# Designing a minibinder for a Paenibacillus alba receiver domain

A strand edge beside a helix poses a mixed chemical problem: backbone groups need hydrogen-bond partners, while nonpolar side chains must be covered close to charged lysines. Here that site belongs to the cyclic-phosphate processing receiver domain-containing protein of Paenibacillus alba, and the binder has 87 residues. All structures and binding effects described here are computed, not measured.

Target sequence: MKANIYLDDLRDCPEGFIVARTFEEAIQYFKRYTIEILSLDHDLGEDENGNELPNGYDFVKYFCENGLRASKIFLHTDNPVSAASTFKLLSKSVQL

Starting binder: NPIEVILNPSFKDGEKKEHLKIKNINDEGKVYYTLKVDESEEEIKFKNLSDLIKALEILKEKLSEEGKKDIQIIINGLKELKEELEQ

Predicted complex (target, then binder):
Amino acid sequence: MKANIYLDDLRDCPEGFIVARTFEEAIQYFKRYTIEILSLDHDLGEDENGNELPNGYDFVKYFCENGLRASKIFLHTDNPVSAASTFKLLSKSVQL
Amino acid sequence: NPIEVILNPSFKDGEKKEHLKIKNINDEGKVYYTLKVDESEEEIKFKNLSDLIKALEILKEKLSEEGKKDIQIIINGLKELKEELEQ
């Protein structure tokens, strides 16, 4: 079963996507579905104590290290530095 | 079957907010890049990262000072990628 994932702690997803609000939710969707499009935000919020939750870059590290697959990976964050860093990581990891 | 990583940063050109679309495409081991400056324009294909970077440098010089700063962040990241791939 195929799905498109929008990883974002706050924003609503576009039509045709399933929202994942956290790192862990995204992992569960990768276990359940064949993911065609993955769209990532960087900032995924904080816990109740103000500690940062795992972010989009952390997810991409997990993604690469565990052989997860997607046909298209969009970096939809408004932070250009984070977007560039994540783009670099994905590009190196796939041996492009 | 190609794998695409898509970066869609914004930049300012005067008062307008414009978008770039930069793709790194791996088609069964054949790696190339594309650049699209505006949704109405066709994608430009580049065989290597150096040529993509040169094209962005040219675009940057046409922009406002604020737009130059936005594009420079992307250029710096691509230059870092280029150096890491050459090691």

The binder's first strand pairs with target Ser71, Ile73 and Leu75, while its second strand and second helix meet the target helix around Phe87. Each round changes the template, the best binder so far, and only an improved variant replaces it.

## Round 1. Glu4→Tyr/Ile6→Pro/Asn26→Leu/Leu81→Gly

Binder Glu4 and Ile6 make the strand pairing, Asn26 touches target Leu96, and Leu81 rests against target Phe87, Lys88, Ser91 and Lys92. Together the changes are predicted to weaken binding greatly, and no reliable complex emerges. Proline lacks the amide hydrogen used in pairing, making it a plausible but unproven cause.

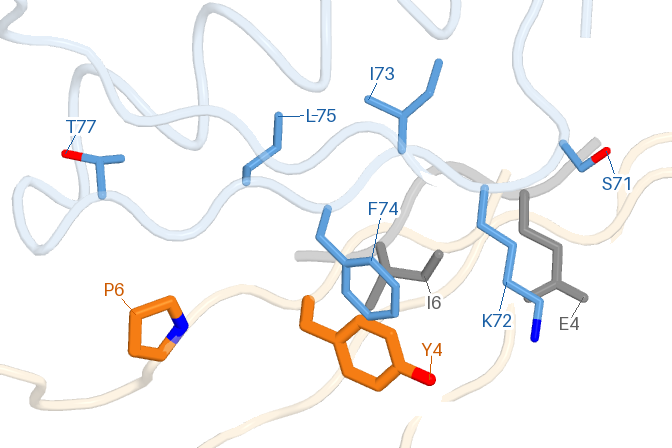
Ile6→Pro and Glu4→Tyr, overlaid on the template pose beside target Ser71 to Leu75, with old side chains gray, new ones orange and target residues blue. The close-ups each come from a single predicted structure, whose polar contacts are dashed; the description keeps to bonds found in a majority of the models.

## Round 2. Val5→Pro

Val5, in the binder's first strand, contacts target Phe87 and Leu90. The variant is expected to be a much weaker binder. Proline keeps both contacts and adds target Val94, but contacts shift elsewhere, suggesting that its ring distorts the strand.

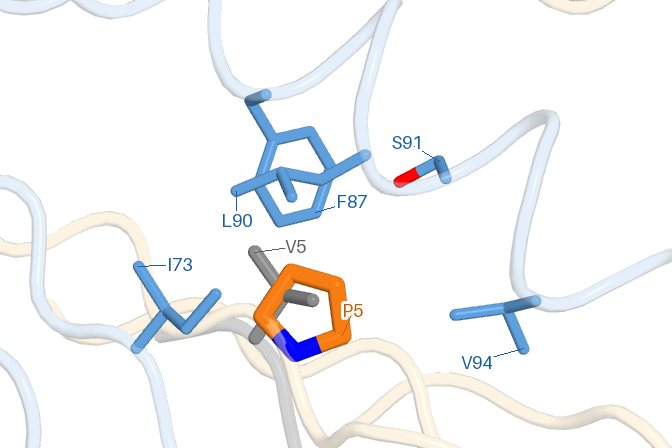
Val5→Pro beside target Phe87, Leu90 and Val94.

## Round 3. Asn8→Gln/Asn26→Tyr/Glu84→Tyr/Leu85→Ala

Glu84, in the binder's second helix, forms salt bridges with target Lys88 and Lys92. Asn26 touches target Leu96, while Asn8 and Leu85 only graze the target. This combination is expected to hurt. Tyr84 lies against Lys92 without either bridge, and Tyr26 moves to target Val94. The lost charge may contribute, although it is not tested separately here.

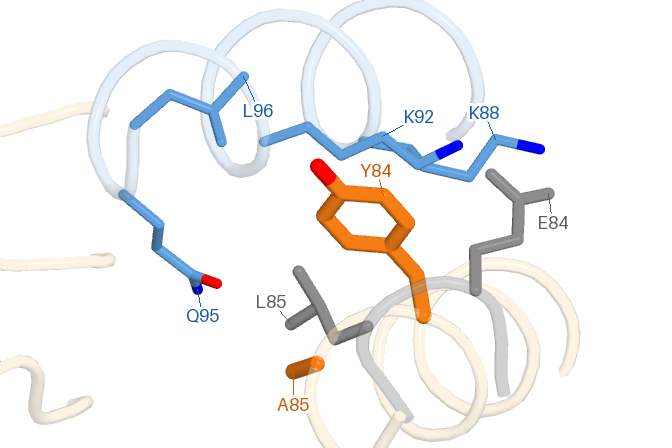
Glu84→Tyr and Leu85→Ala near target Lys88, Lys92 and Gln95.

## Round 4. Glu84→Leu

The glutamate bridging target Lys88 and Lys92 now changes alone. The variant is predicted to bind more weakly. Leucine still touches both lysines but cannot pair with their charges, so nonpolar contact appears to be an inadequate substitute.

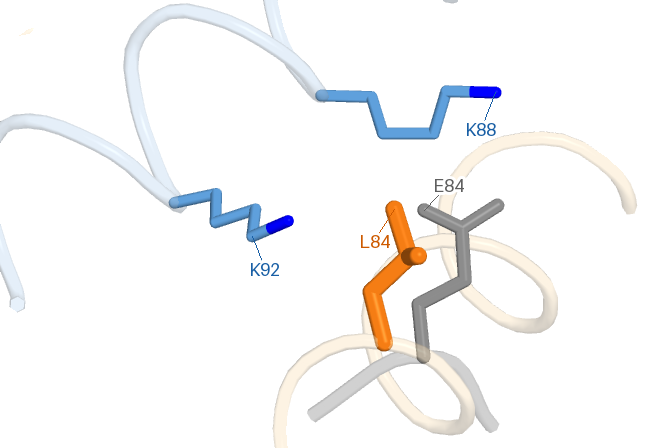
Glu84→Leu with target Lys88 and Lys92.

## Round 5. Val5→Ile

The valine against target Phe87 and Leu90 grows by one carbon. This is predicted to strengthen binding, and Ile5 enters the template. It also reaches target Val94, while binder Leu85 gains contact with target Gln95. Since proline reaches Val94 too, the likely benefit is extra nonpolar bulk on a β-branched residue that suits a strand.

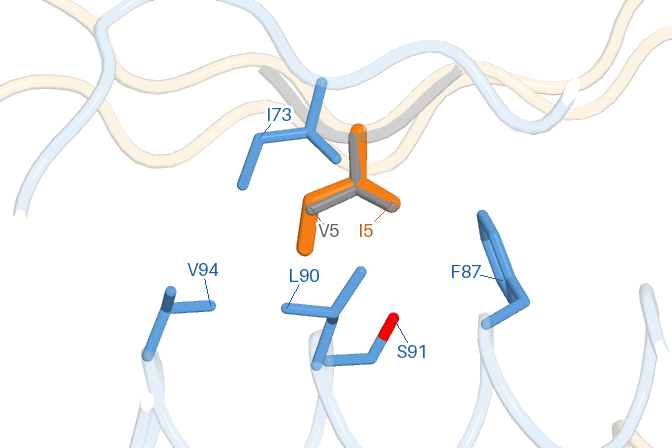
Val5→Ile among target Phe87, Leu90 and Val94.

## Round 6. Ser10→Asp

Ser10, further along the first strand, has no persistent target contact. Its replacement is expected to hurt badly. Aspartate finds no partner either, but binder Pro2 now pairs with target Ile73, and Glu4 loses its bond to target Ser71. The strand seems to slip, for reasons the local contacts do not explain.

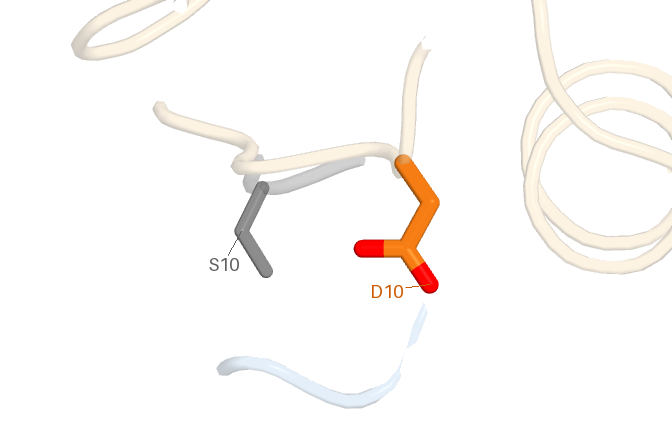
Ser10→Asp, with the template overlaid on the new pose and no target residue near enough to draw.

## Round 7. Leu81→Ile

In this template, helical Leu81 touches target Lys88, Ser91 and Lys92. Its isomer is predicted to bind far more weakly. Ile81 retains only Lys88, and binder Leu85 loses Lys92. Branching nearer the backbone probably fits this surface poorly.

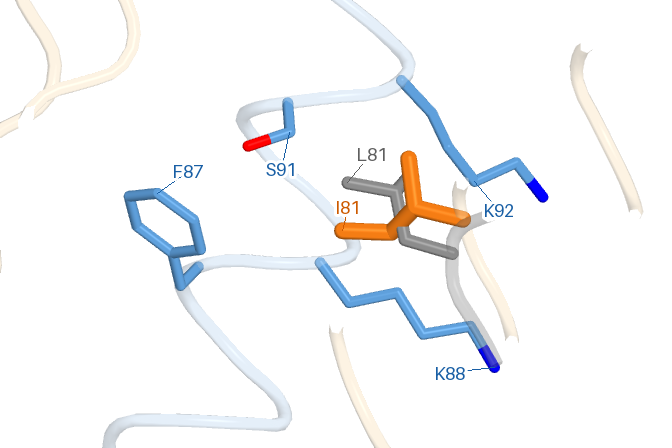
Leu81→Ile facing target Phe87, Lys88, Ser91 and Lys92.

## Round 8. Asn24→Glu

Asn24, on the second strand, touches target Phe87 and hydrogen-bonds to Ser91. The variant is expected to be a stronger binder and becomes the template. Glu24 preserves those interactions and adds a hydrogen bond to target Gln95, probably because its longer side chain can span both polar partners.

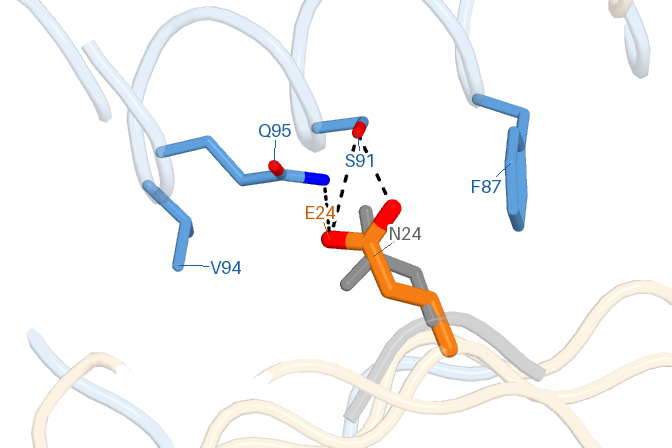
Asn24→Glu beside target Phe87, Ser91 and Gln95.

## Round 9. Ile5→Met/Glu24→Gln/Ile74→Met/Leu85→Phe

Binder Ile5 and Glu24 both meet target Phe87 and Ser91; Ile74 touches target Pro80, and Leu85 touches target Gln95 and Leu96. The set is predicted to weaken binding sharply. With no dependable model of the complex, the loss cannot be traced to one change.

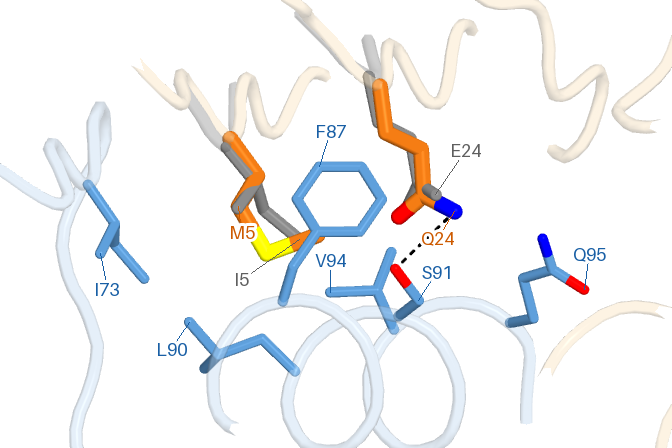
Glu24→Gln and Ile5→Met near target Phe87, Leu90, Ser91 and Gln95.

## Round 10. Asn1→Ser/Ile5→Leu/Lys16→Glu/Glu84→Asp

Asn1 and Lys16 lack stable contacts, Ile5 meets target Phe87, Leu90 and Ser91, and Glu84 bridges target Lys88 and Lys92. Weaker binding is predicted. Ser1 bonds to the backbone of target Ala70, Leu5 contacts target Leu75, Ala83 and Phe87, and Asp84 keeps only Lys92. The strand pairing shifts as in round 6, which may account for the loss.

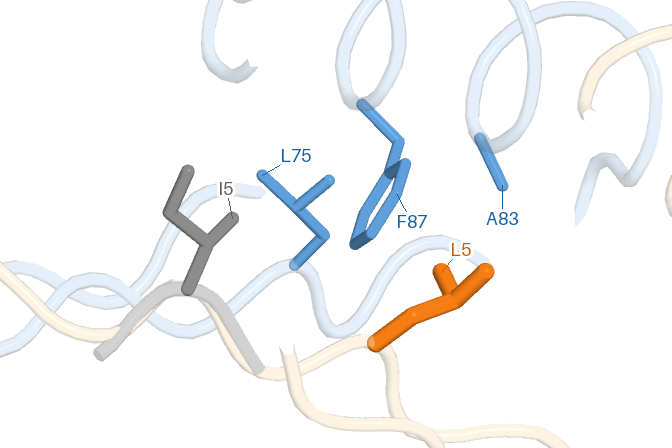
Ile5→Leu near target Leu75, Ala83 and Phe87, with the template overlaid on the new pose.

## Round 11. Glu4→Val/Ile5→Val/Lys17→Met/Glu80→Lys

Glu4 pairs with the target strand, Ile5 lies against the target helix, Lys17 brushes target Asp78, and Glu80 forms a salt bridge with target Lys88. The variant is expected to be a far weaker binder, and its placement is uncertain. Lys80 could repel Lys88, and Val5 undoes an earlier gain, but their shares are unknown.

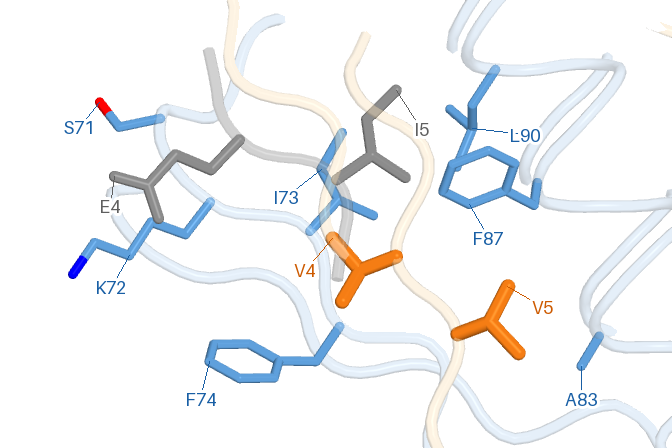
Ile5→Val and Glu4→Val, overlaid on the template pose near target Lys72, Ile73, Phe87 and Leu90.

## Round 12. Ile5→Val/Ile6→Leu/Asn26→Tyr/Leu81→Tyr

Binder Ile5 and Leu81 both touch target Phe87, Ile6 pairs with target Ile73 and Leu75, and Asn26 contacts target Val94. These changes are expected to hurt severely, and no trustworthy pose results. Tyrosine may be too bulky at position 81, though the other changes could also contribute.

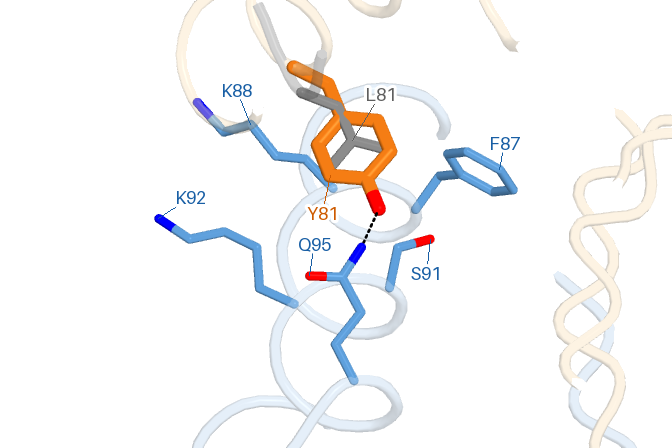
Leu81→Tyr with target Phe87, Lys88, Ser91 and Lys92.

## Round 13. Glu84→Asp

The acid bridging target Lys88 and Lys92 shortens by one carbon. Predicted binding is essentially unchanged, so the template stays. Asp84 bridges only Lys92. Set against leucine in round 4, this suggests that charge pairing with Lys92 suffices, and that the loss in round 10 involves the other changes.

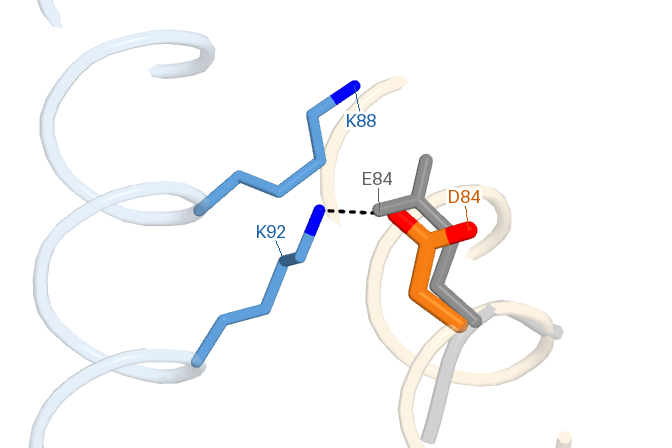
Glu84→Asp beside target Lys88 and Lys92.

## Round 14. Asn8→Leu/Pro9→Leu/Lys36→Arg/Glu84→Asp

Asn8 grazes target Leu75, Pro9 and Lys36 make no lasting contact, and Glu84 bridges target Lys88 and Lys92. The variant is predicted to bind more tightly, and all four changes carry forward.

Leu8 forms backbone hydrogen bonds with target Leu75 and Thr77, Leu9 covers target Thr77 to Pro80, and binder Ser10 also pairs with Thr77. Arg36 has no steady partner, and Asp84 keeps Lys92. Removing proline plausibly lets the paired strand extend, although neither leucine is tested alone.

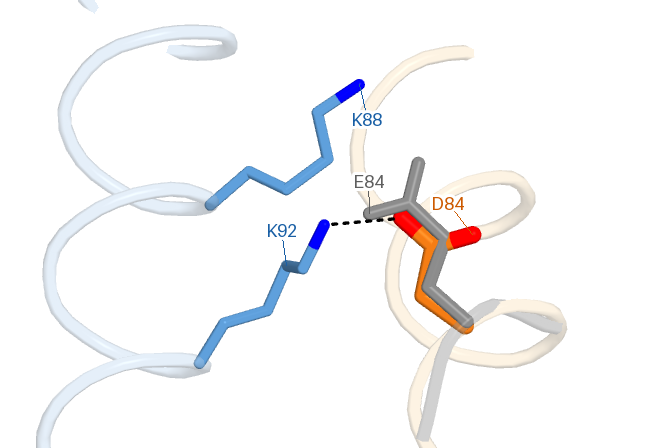
Glu84→Asp, one of this round's changes, with target Lys88 and Lys92.

## Round 15. Ile3→Thr

Ile3, early in the first strand, touches target Val94. The change is expected to make little difference and is not kept. Thr3 hydrogen-bonds to the backbone of target Ser71 while binder Pro2 takes over Val94, so gains and losses may cancel.

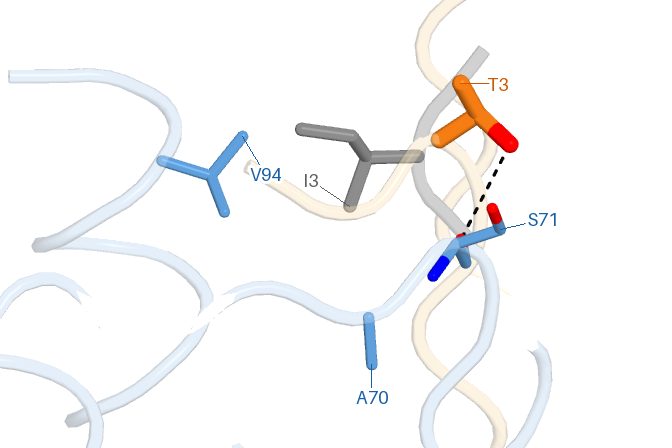
Ile3→Thr near target Ala70, Ser71 and Val94.

## Round 16. Asn26→Asp

Asn26, on the second strand, rests against target Val94. Binding is predicted to stay about the same, and the template keeps asparagine. The similarly sized aspartate preserves the contact, and its charge apparently matters little here.

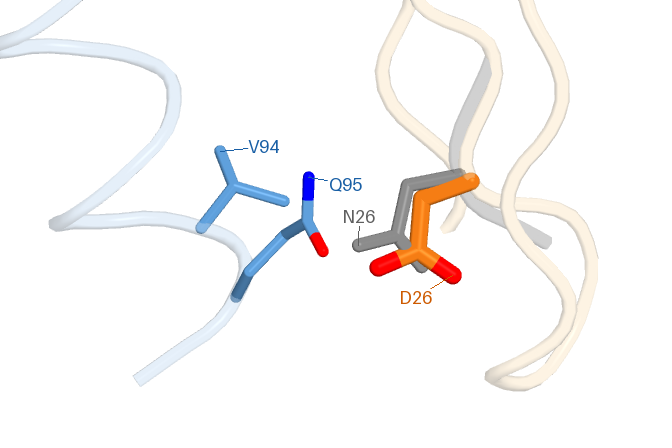
Asn26→Asp beside target Val94 and Gln95.

## The final design and what the target favors

The best design comes from round 14 and is predicted to bind far more tightly than the start. It carries Val5→Ile/Asn8→Leu/Pro9→Leu/Asn24→Glu/Lys36→Arg/Glu84→Asp.

Final binder: NPIEIILLLSFKDGEKKEHLKIKEINDEGKVYYTLRVDESEEEIKFKNLSDLIKALEILKEKLSEEGKKDIQIIINGLKELKEDLEQ

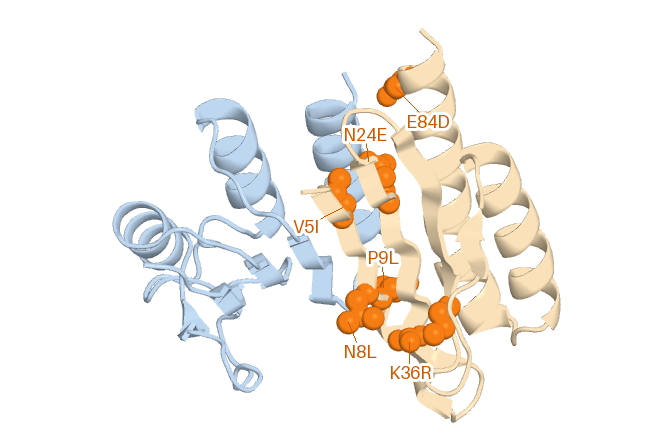
The final complex, with the target pale blue, the binder pale orange and side chains that differ from the start as orange spheres.

The predictions favor a binder strand paired through positions 4, 6, 8 and 10 along target Ser71 to Thr77, with Leu9 covering the adjoining loop. Around target Phe87 they favor nonpolar side chains of particular shape, notably isoleucine at binder position 5 and leucine at 81, accompanied by Leu7, Ile22 and Leu78. Among polar contacts, they favor glutamate at 24 for target Ser91 and Gln95 and either acid at 84 for target Lys92, with binder Glu80 retained opposite target Lys88.

They disfavor proline within the paired strand, aspartate at 10, isoleucine at 81 and loss of the negative charge at 84. Lysine at 80 and glycine or tyrosine at 81 are also suspect, but appear only in combinations.